# A minibinder against Armadillo repeat-containing kinesin-like protein 2

The target was Armadillo repeat-containing kinesin-like protein 2 from rosids.

Target sequence: MLMLLPDKLQTKLRSEGGIKALLGMARCGHPDVLSQVARGIANFAKCESRASTNGIKSGRSVLINDGALPWIVQNANNDSSPIRRHIELALCHLAQHEVNAKDMISGGALWELVRISRDCSREDIRSLARRTLNLSPIFRAEMRRLKDRSMI

Starting binder: NKKPFDPKQFKKDKKEVKKKLKQFKKDLKKYVKLVKAGKEYSKEAEALEDILTKQFLSLLEILAENPGYLAKLFRAFMNIMYGSEAAQEKRDFD

A model of the two together, with the target as the first chain:
């Protein structure tokens, strides 16, 4: 059963520039704002992933199209546990959909997913990241390429 | 870019922000109630979507230089939309 979330409001906020506004406010540097921006990004990623799984949405992530991926990757190792956890969740949700894999590799998210799969303290997050990396042909090919260069 | 600090204007602006935040929370709770009742495609829900979007973006602009209230806005928005952070953690992958 699908959880009843107000996905229509999130979609409208996105179409009115809400994701770009969130990213702009993250530049203020205030920890409480950063925490809530990260939370918002994680929730957008979750809802977007659900819409894609249910066939309501197709194509690449709106978060990626709106330029969130560099900020997500930059904060994947943030010292603040709440920020880091939200970003780990956002990465896992984005990675669920193969259409995002090339953009995620190009944005530097693969290494963060590998780290999450080994090091995240939550077993459910670790397990999902591991499964995603093992099932994605695109992520697997890139991991093999990096291993052949003796970098991992 | 800085203007002289005006204690009376600051107090008036703070009251207006609190009023706008209170109205936003009231309207957002009403909207979430409609969604939970299966009425997300109703004319009332769609009108609230328009109102809430404008309210939220206006508050973001007003609060751009006030991180304390900005954090309060985001926290209230997320809590009303998705439940407390603890409740969300239990449903991260639902």
């Amino acid at each position: 059963m699908l959880m009843l979330l107000p996905d229509k409001l999130q979609t409208k906020l996105r179409s009115e520039g809400g994701i770009k506004a969130l990213l702009g406010m993250a530049r203020c540097g205030h920890p409480d704002v950063l925490s809530q921006v990260a939370r918002g990004i994680a929730n957008f990623a979750k809802c977007e992933s659900r819409a894609s799984t249910n066939g309501i949405k197709s194509g690449r992530s709106v978060l990626i199209n709106d330029g969130a991926l560099p900020w997500i990757v930059q904060n994947a190792n943030n010292d603040s546990s709440p920020i880091r956890r939200h970003i780990e969740l956002a990465l896992c949700h984005l990675a669920q959909h193969e259409v995002n894999a090339k953009d995620m590799i190009s944005g530097g998210a693969l290494w963060e997913l590998v780290r999450i799969s080994r090091d995240c303290s939550r077993e459910d997050i670790r397990s999902l990241a591991r499964r995603t990396l093992n099932l994605s042909p695109i992520f697997r090919a890139e991991m093999r390429r990096l291993k052949d260069r003796s970098m991992i | 870019n800085k203007k002289p600090f005006d204690p009376k204007q600051f107090k008036k602006d703070k009251k207006e922000v609190k009023k706008k935040l209170k109205q936003f929370k009231k309207d957002l709770k009403k909207y979430v109630k409609l969604v939970k009742a299966g009425k997300e495609y109703s004319k009332e829900a769609e009108a609230l979507e328009d109102i809430l979007t404008k309210q939220f973006l206006s508050l973001l602009e007003i609060l751009a230089e006030n991180p304390g209230y900005l954090a309060k806005l985001f926290r209230a928005f997320m809590n009303i939309m998705y439940g407390s952070e603890a409740a969300q953690e239990k449903r991260d992958f639902d």

All structures and binding effects described here were computed, and would need experiments to confirm them.

## Trial 1: E40L+E85L+R91Y

With E40L+E85L+R91Y, computed binding went down sharply, and the starting binder stayed as the baseline. Binder E40 had rested against target K8, and the R91 backbone had hydrogen-bonded to target K46. Binder E85 had made a salt bridge to target R39 and a hydrogen bond to target Q36, neither of which a leucine side chain can supply. That loss was a plausible cause, but the variant could not be placed reliably on the target.

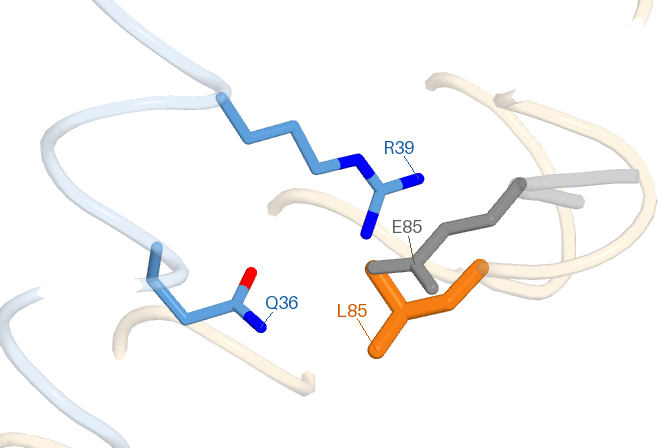
E85L beside target Q36 and R39, with the old side chain gray, the new one orange and target residues blue. Throughout, dashed lines are the polar contacts of just the one model drawn; only those that persist from model to model count as bonds in the text.

## Trial 2: Y41W+E46D+D94E

Y41W+E46D+D94E left computed binding essentially unchanged and was not kept. Tryptophan lay against target K8 as tyrosine had, and binder D46 gained a salt bridge to that lysine, with no evident net benefit. Binder residue 94 only grazed target K46 and R50 with either acid.

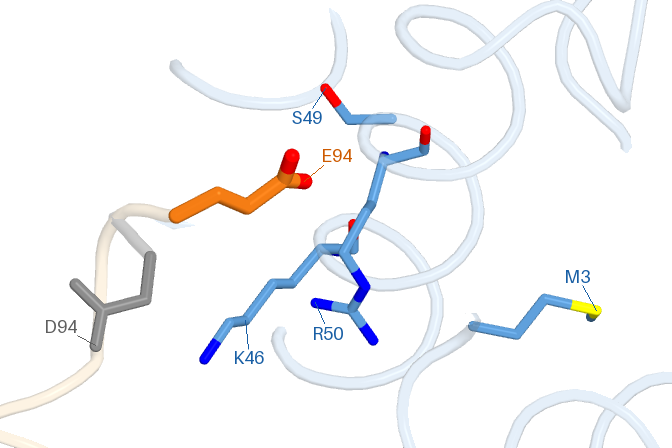
D94E with target K46, S49 and R50.

## Trial 3: L60S+Y82R+E85R

L60S+Y82R+E85R gave a poorer predicted binder. Binder L60 had been peripheral, but Y82 had hydrogen-bonded to target Q10 and leaned on target N43. Arginines at 82 and 85 put positive charge where an acid had paired with target R39. Repulsion seemed likely, though there was no dependable pose to check.

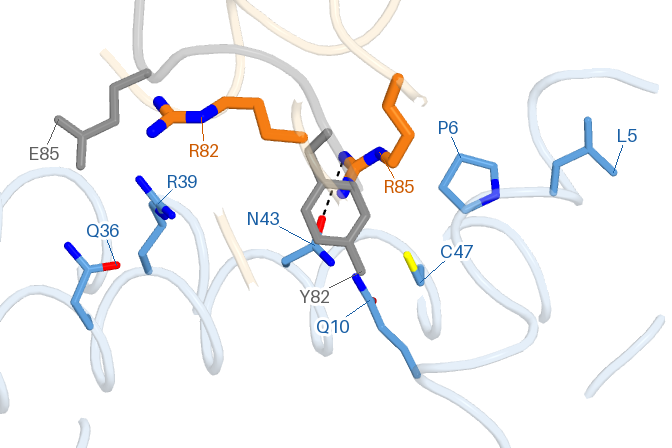
Y82R and E85R with target Q10, Q36, R39 and N43.

## Trial 4: E85K+E89D+R91N

The E85K+E89D+R91N variant was predicted to bind worse. Lysine at 85 gave up the bonds to target Q36 and R39, and the shorter acid at 89 no longer bridged to target R122. Binder N91 kept the backbone hydrogen bond to target K46, which left the broken charge pairs as the likelier explanation.

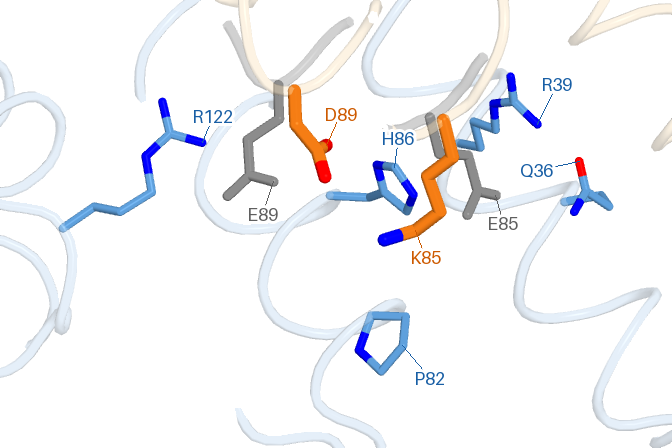
E85K and E89D with target Q36, R39, H86 and R122.

## Trial 5: E49R+A71S+Q88L

Computed binding went down with E49R+A71S+Q88L. Binder R49 still touched target K8 but could not form the salt bridge, and S71 lost alanine's contact with target V33. Leucine at 88 merely lay against target R39, whereas glutamine had hydrogen-bonded to target R39 and N43. The binder's tail also lost backbone bonds to target K46 and H93, so the cost may have been spread widely.

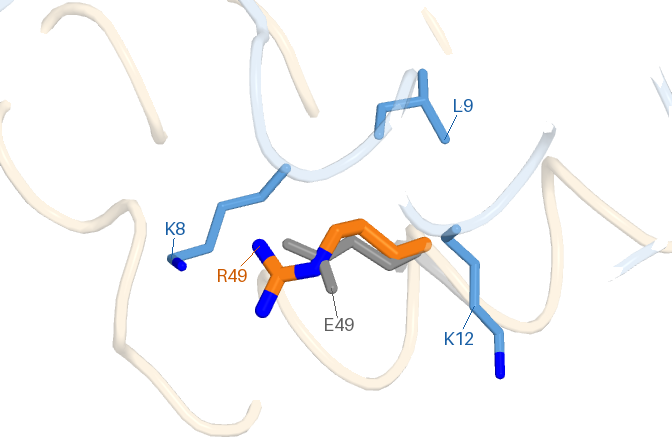
E49R with target K8, L9 and K12.

## Trial 6: E49M+L60N+F77Y

E49M+L60N+F77Y was predicted to bind worse than the baseline. Its placement was uncertain, leaving only the old contacts as a guide. Methionine removed an acid paired with target K8, while tyrosine added a hydroxyl where binder F77 had met target L13, possibly a poor fit for that nonpolar spot.

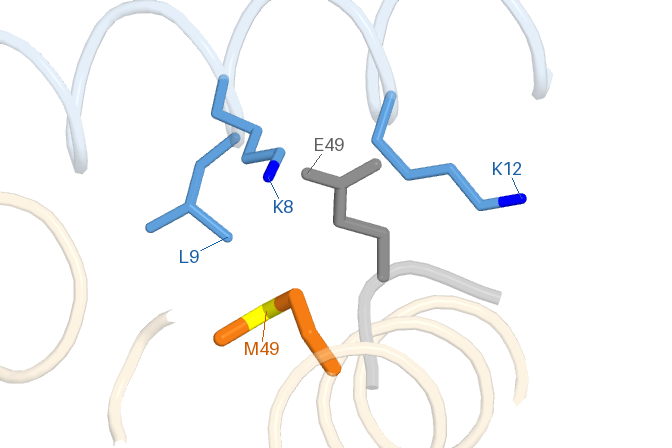
E49M with target K8, L9 and K12.

## Trial 7: V35L+Y41I+E85N

V35L+Y41I+E85N made a much poorer predicted binder. Binder V35 and Y41 had sat against target P6 and K8, respectively. Asparagine at 85, shorter than glutamate and neutral, could not preserve the salt bridge to target R39. No trustworthy complex emerged, so the size of the drop went unexplained.

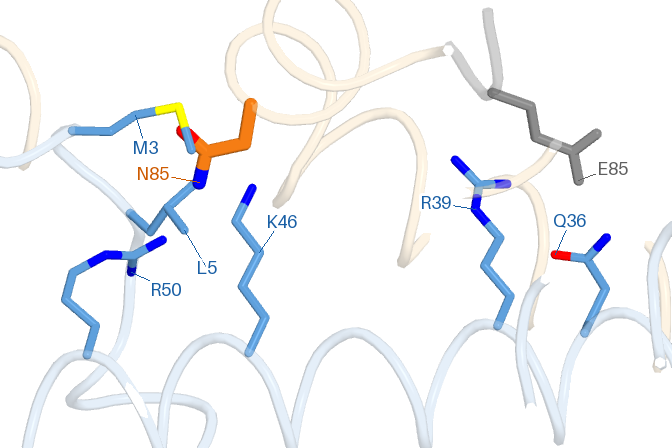
E85N, with the variant laid onto the baseline's pose, near target Q36 and R39.

## Trial 8: Y31L+Y41I+F93Y

After Y31L+Y41I+F93Y, computed binding went down. The first two swaps removed aromatic rings that had covered target P6, K8 and L9. Binder F93 had nestled among target L89, H93, D124, I125 and L128, a largely hydrophobic site where a hydroxyl might be costly to bury. The new pose was too uncertain to separate these possibilities.

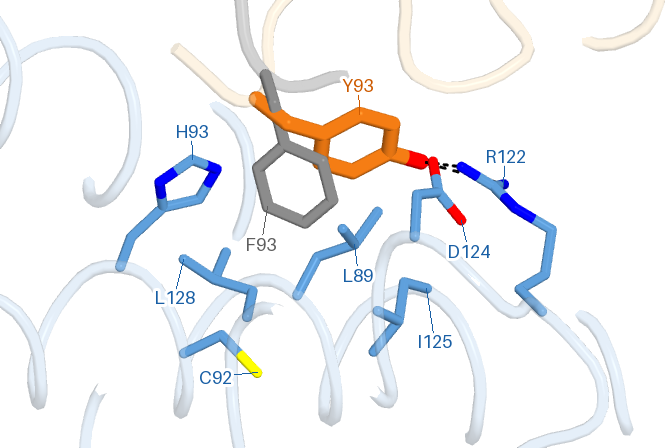
F93Y with target L89, H93, D124, I125 and L128.

## Trial 9: Y41Q+E49A+E85Q

The design carrying Y41Q+E49A+E85Q was a poorer predicted binder. Binder Q41 hydrogen-bonded to target K8 and Q85 to target H86, but the salt bridges from binder positions 49 and 85 disappeared, as did the one from E89 to target R122. The new contacts apparently did not make up for those charge pairs.

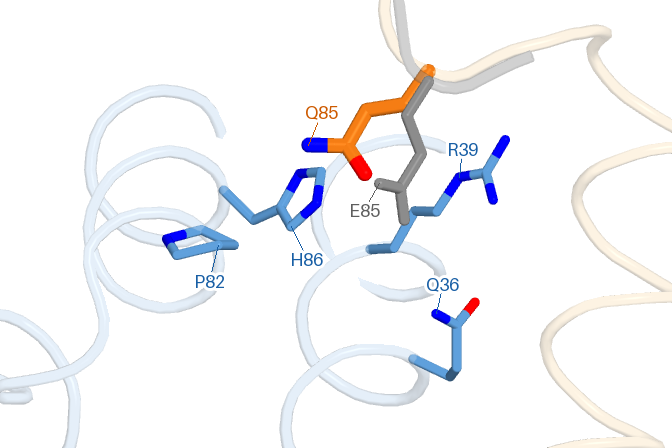
E85Q with target Q36, R39 and H86.

## Trial 10: Y41E+T53W+A71R

Y41E+T53W+A71R was predicted to bind far worse. Binder T53 had fitted against target K12, L13 and E16, and A71 against target D32 and V33. Replacing such small residues with bulky ones may have crowded the interface, although no reliable pose was available to show it.

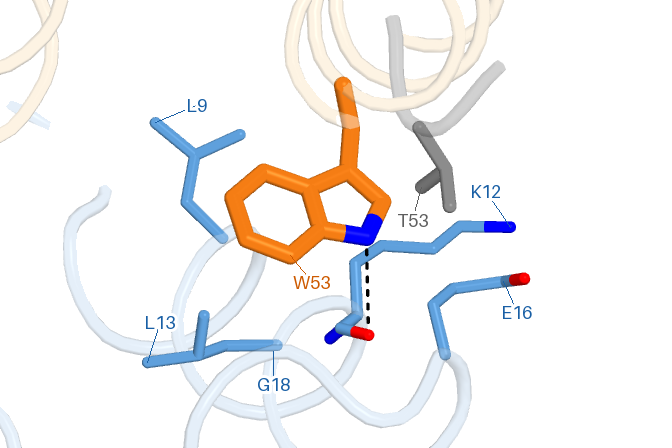
T53W with target K12, L13 and E16.

## Trial 11: F56Y+F74L+R91H

With F56Y+F74L+R91H, computed binding went up, and this variant became the baseline. Binder Y56 stayed on target L13, and H91 retained the backbone bond to target K46. The smaller binder L74 still met target L22, M25 and Q36, but no longer V33 or V37. These contacts did not explain the gain, and no single swap could be credited.

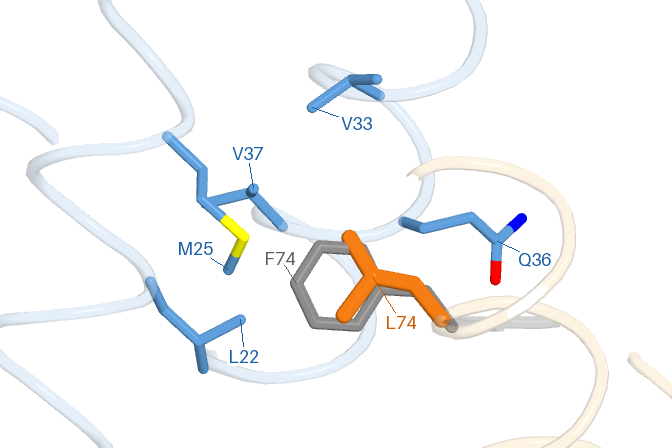
F74L with target L22, M25, V33, Q36 and V37.

## Trial 12: E40Q+E46Q+L60M

E40Q+E46Q+L60M was predicted to bind about as well as the new baseline and was set aside. In that baseline, binder E40 had hydrogen-bonded to the backbone of target K8, and E46 had paired with its charge. The glutamines lost both interactions, while binder M60 reached target A21 as well as M25. Either the changes offset each other or each mattered little.

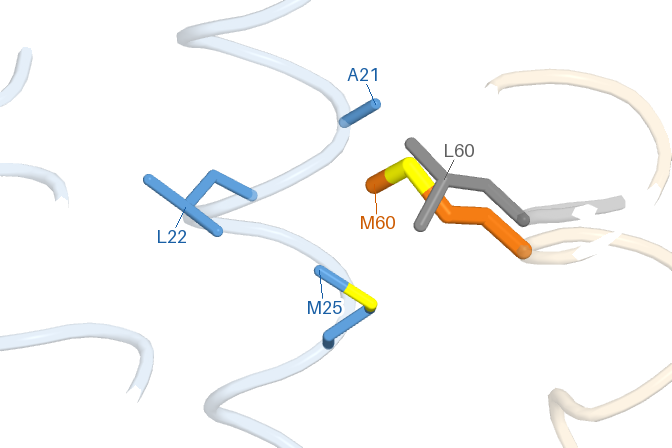
L60M with target A21, L22 and M25.

## Trial 13: E40D+Q88V+F93L

E40D+Q88V+F93L sent computed binding down. Binder D40 scarcely reached target K8, V88 traded the hydrogen bonds to target R39 and N43 for contact with target H86, and L93 lost touch with target H93. Each swap shortened a side chain, and any of the resulting gaps could have contributed.

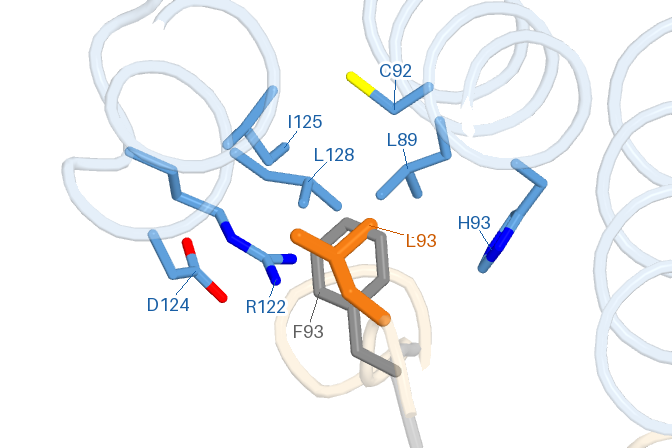
F93L with target L89, H93, D124, I125 and L128.

## Trial 14: E40P+Y41N+S84T

Computed binding held level with E40P+Y41N+S84T, so the baseline stood. The binder's P40 backbone and N41 both hydrogen-bonded to target K8, and T84 only brushed target R39, as serine had. The loop at 40 and 41 evidently could do without its acid and its ring.

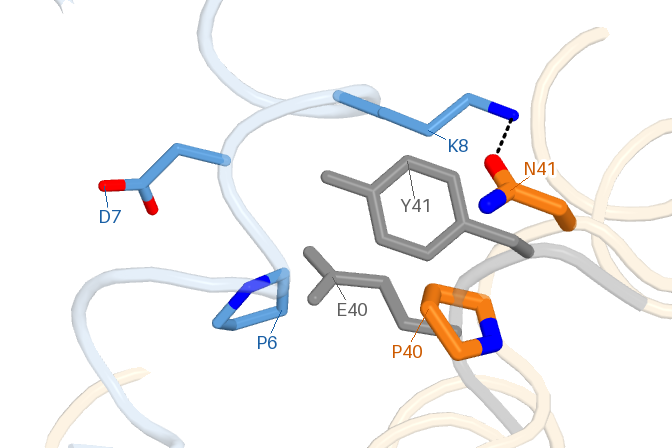
E40P and Y41N with target P6, D7 and K8.

## Trial 15: Y31L+D50Y+Q88E

Y31L+D50Y+Q88E yielded a poorer predicted binder. Binder L31 touched target L5 instead of P6, and Y50 lost the salt bridge to target K12 without finding another stable partner. Binder E88 gained a salt bridge to target R39 but dropped the hydrogen bond to target N43. The added charge pair was apparently not enough to compensate.

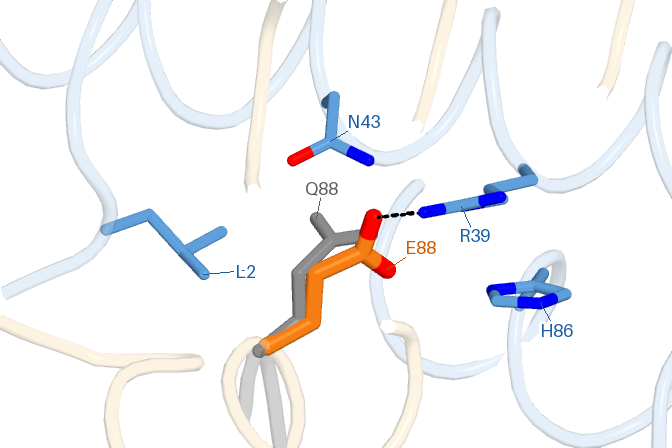
Q88E with target R39, N43 and H86.

## Trial 16: K54E+L70M+R75K

K54E+L70M+R75K was predicted to bind far better and became the baseline. Binder residue 54 had no lasting target contact before or after, M70 gave up leucine's contacts with target M25 and V33, and K75 lay on target Q36 as arginine had. None of this explained the gain.

Elsewhere, binder L28 picked up target M3 and L5, and binder K29 also reached M3, while contacts with target H30 and D32 fell away. The binder may have settled toward the target's N-terminus, but the responsible swap could not be identified.

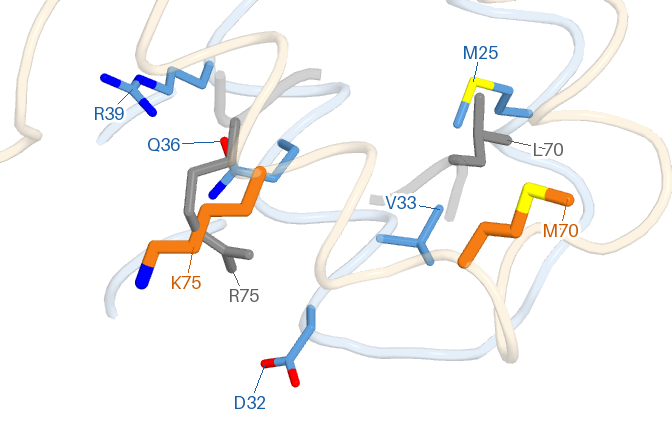
R75K and L70M with target M25, D32, V33 and Q36.

## The final design: K54E+F56Y+L70M+F74L+R75K+R91H

The best design combined the swaps of trials 11 and 16 and was predicted to bind far better than the start.

Final binder: NKKPFDPKQFKKDKKEVKKKLKQFKKDLKKYVKLVKAGKEYSKEAEALEDILTEQYLSLLEILAENPGYMAKLLKAFMNIMYGSEAAQEKHDFD

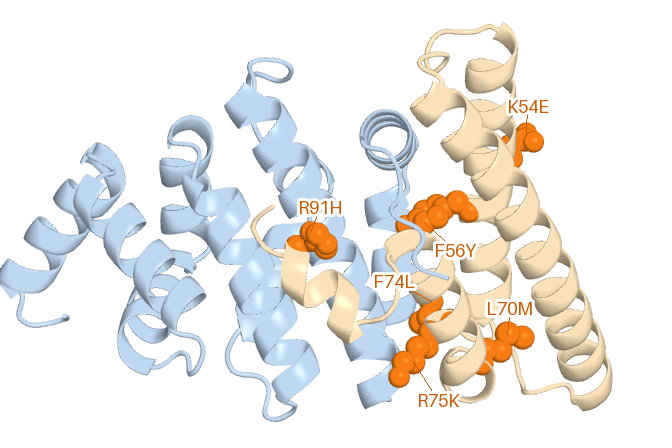
The final complex, with the target pale blue, the binder pale orange and side chains that differ from the start as orange spheres.

## What this target wanted

The predictions favored binder acids facing the target's basic residues: E49 at K8, D50 at K12, E85 at R39, and E89 and D92 at R122. They also favored glutamine at binder 88, whose amide reached both target R39 and N43. Every trial that replaced binder E49, E85 or Q88 lowered computed binding, though always alongside other swaps.

The preferred models paired these polar contacts with hydrophobic packing. Binder L28, Y31 and M81 covered the target's N-terminal stretch, Y56 sat on target L13, L74 met target M25 and V33, and F93 occupied the site around target L89, I125 and L128. Binder positions 40, 41, 46, 84 and 94 tolerated at least some changes.

The predictions argued against neutralizing or reversing the acids at binder 49 and 85 and, more tentatively, against replacing Y31 or F93 or putting bulky side chains at 53 and 71.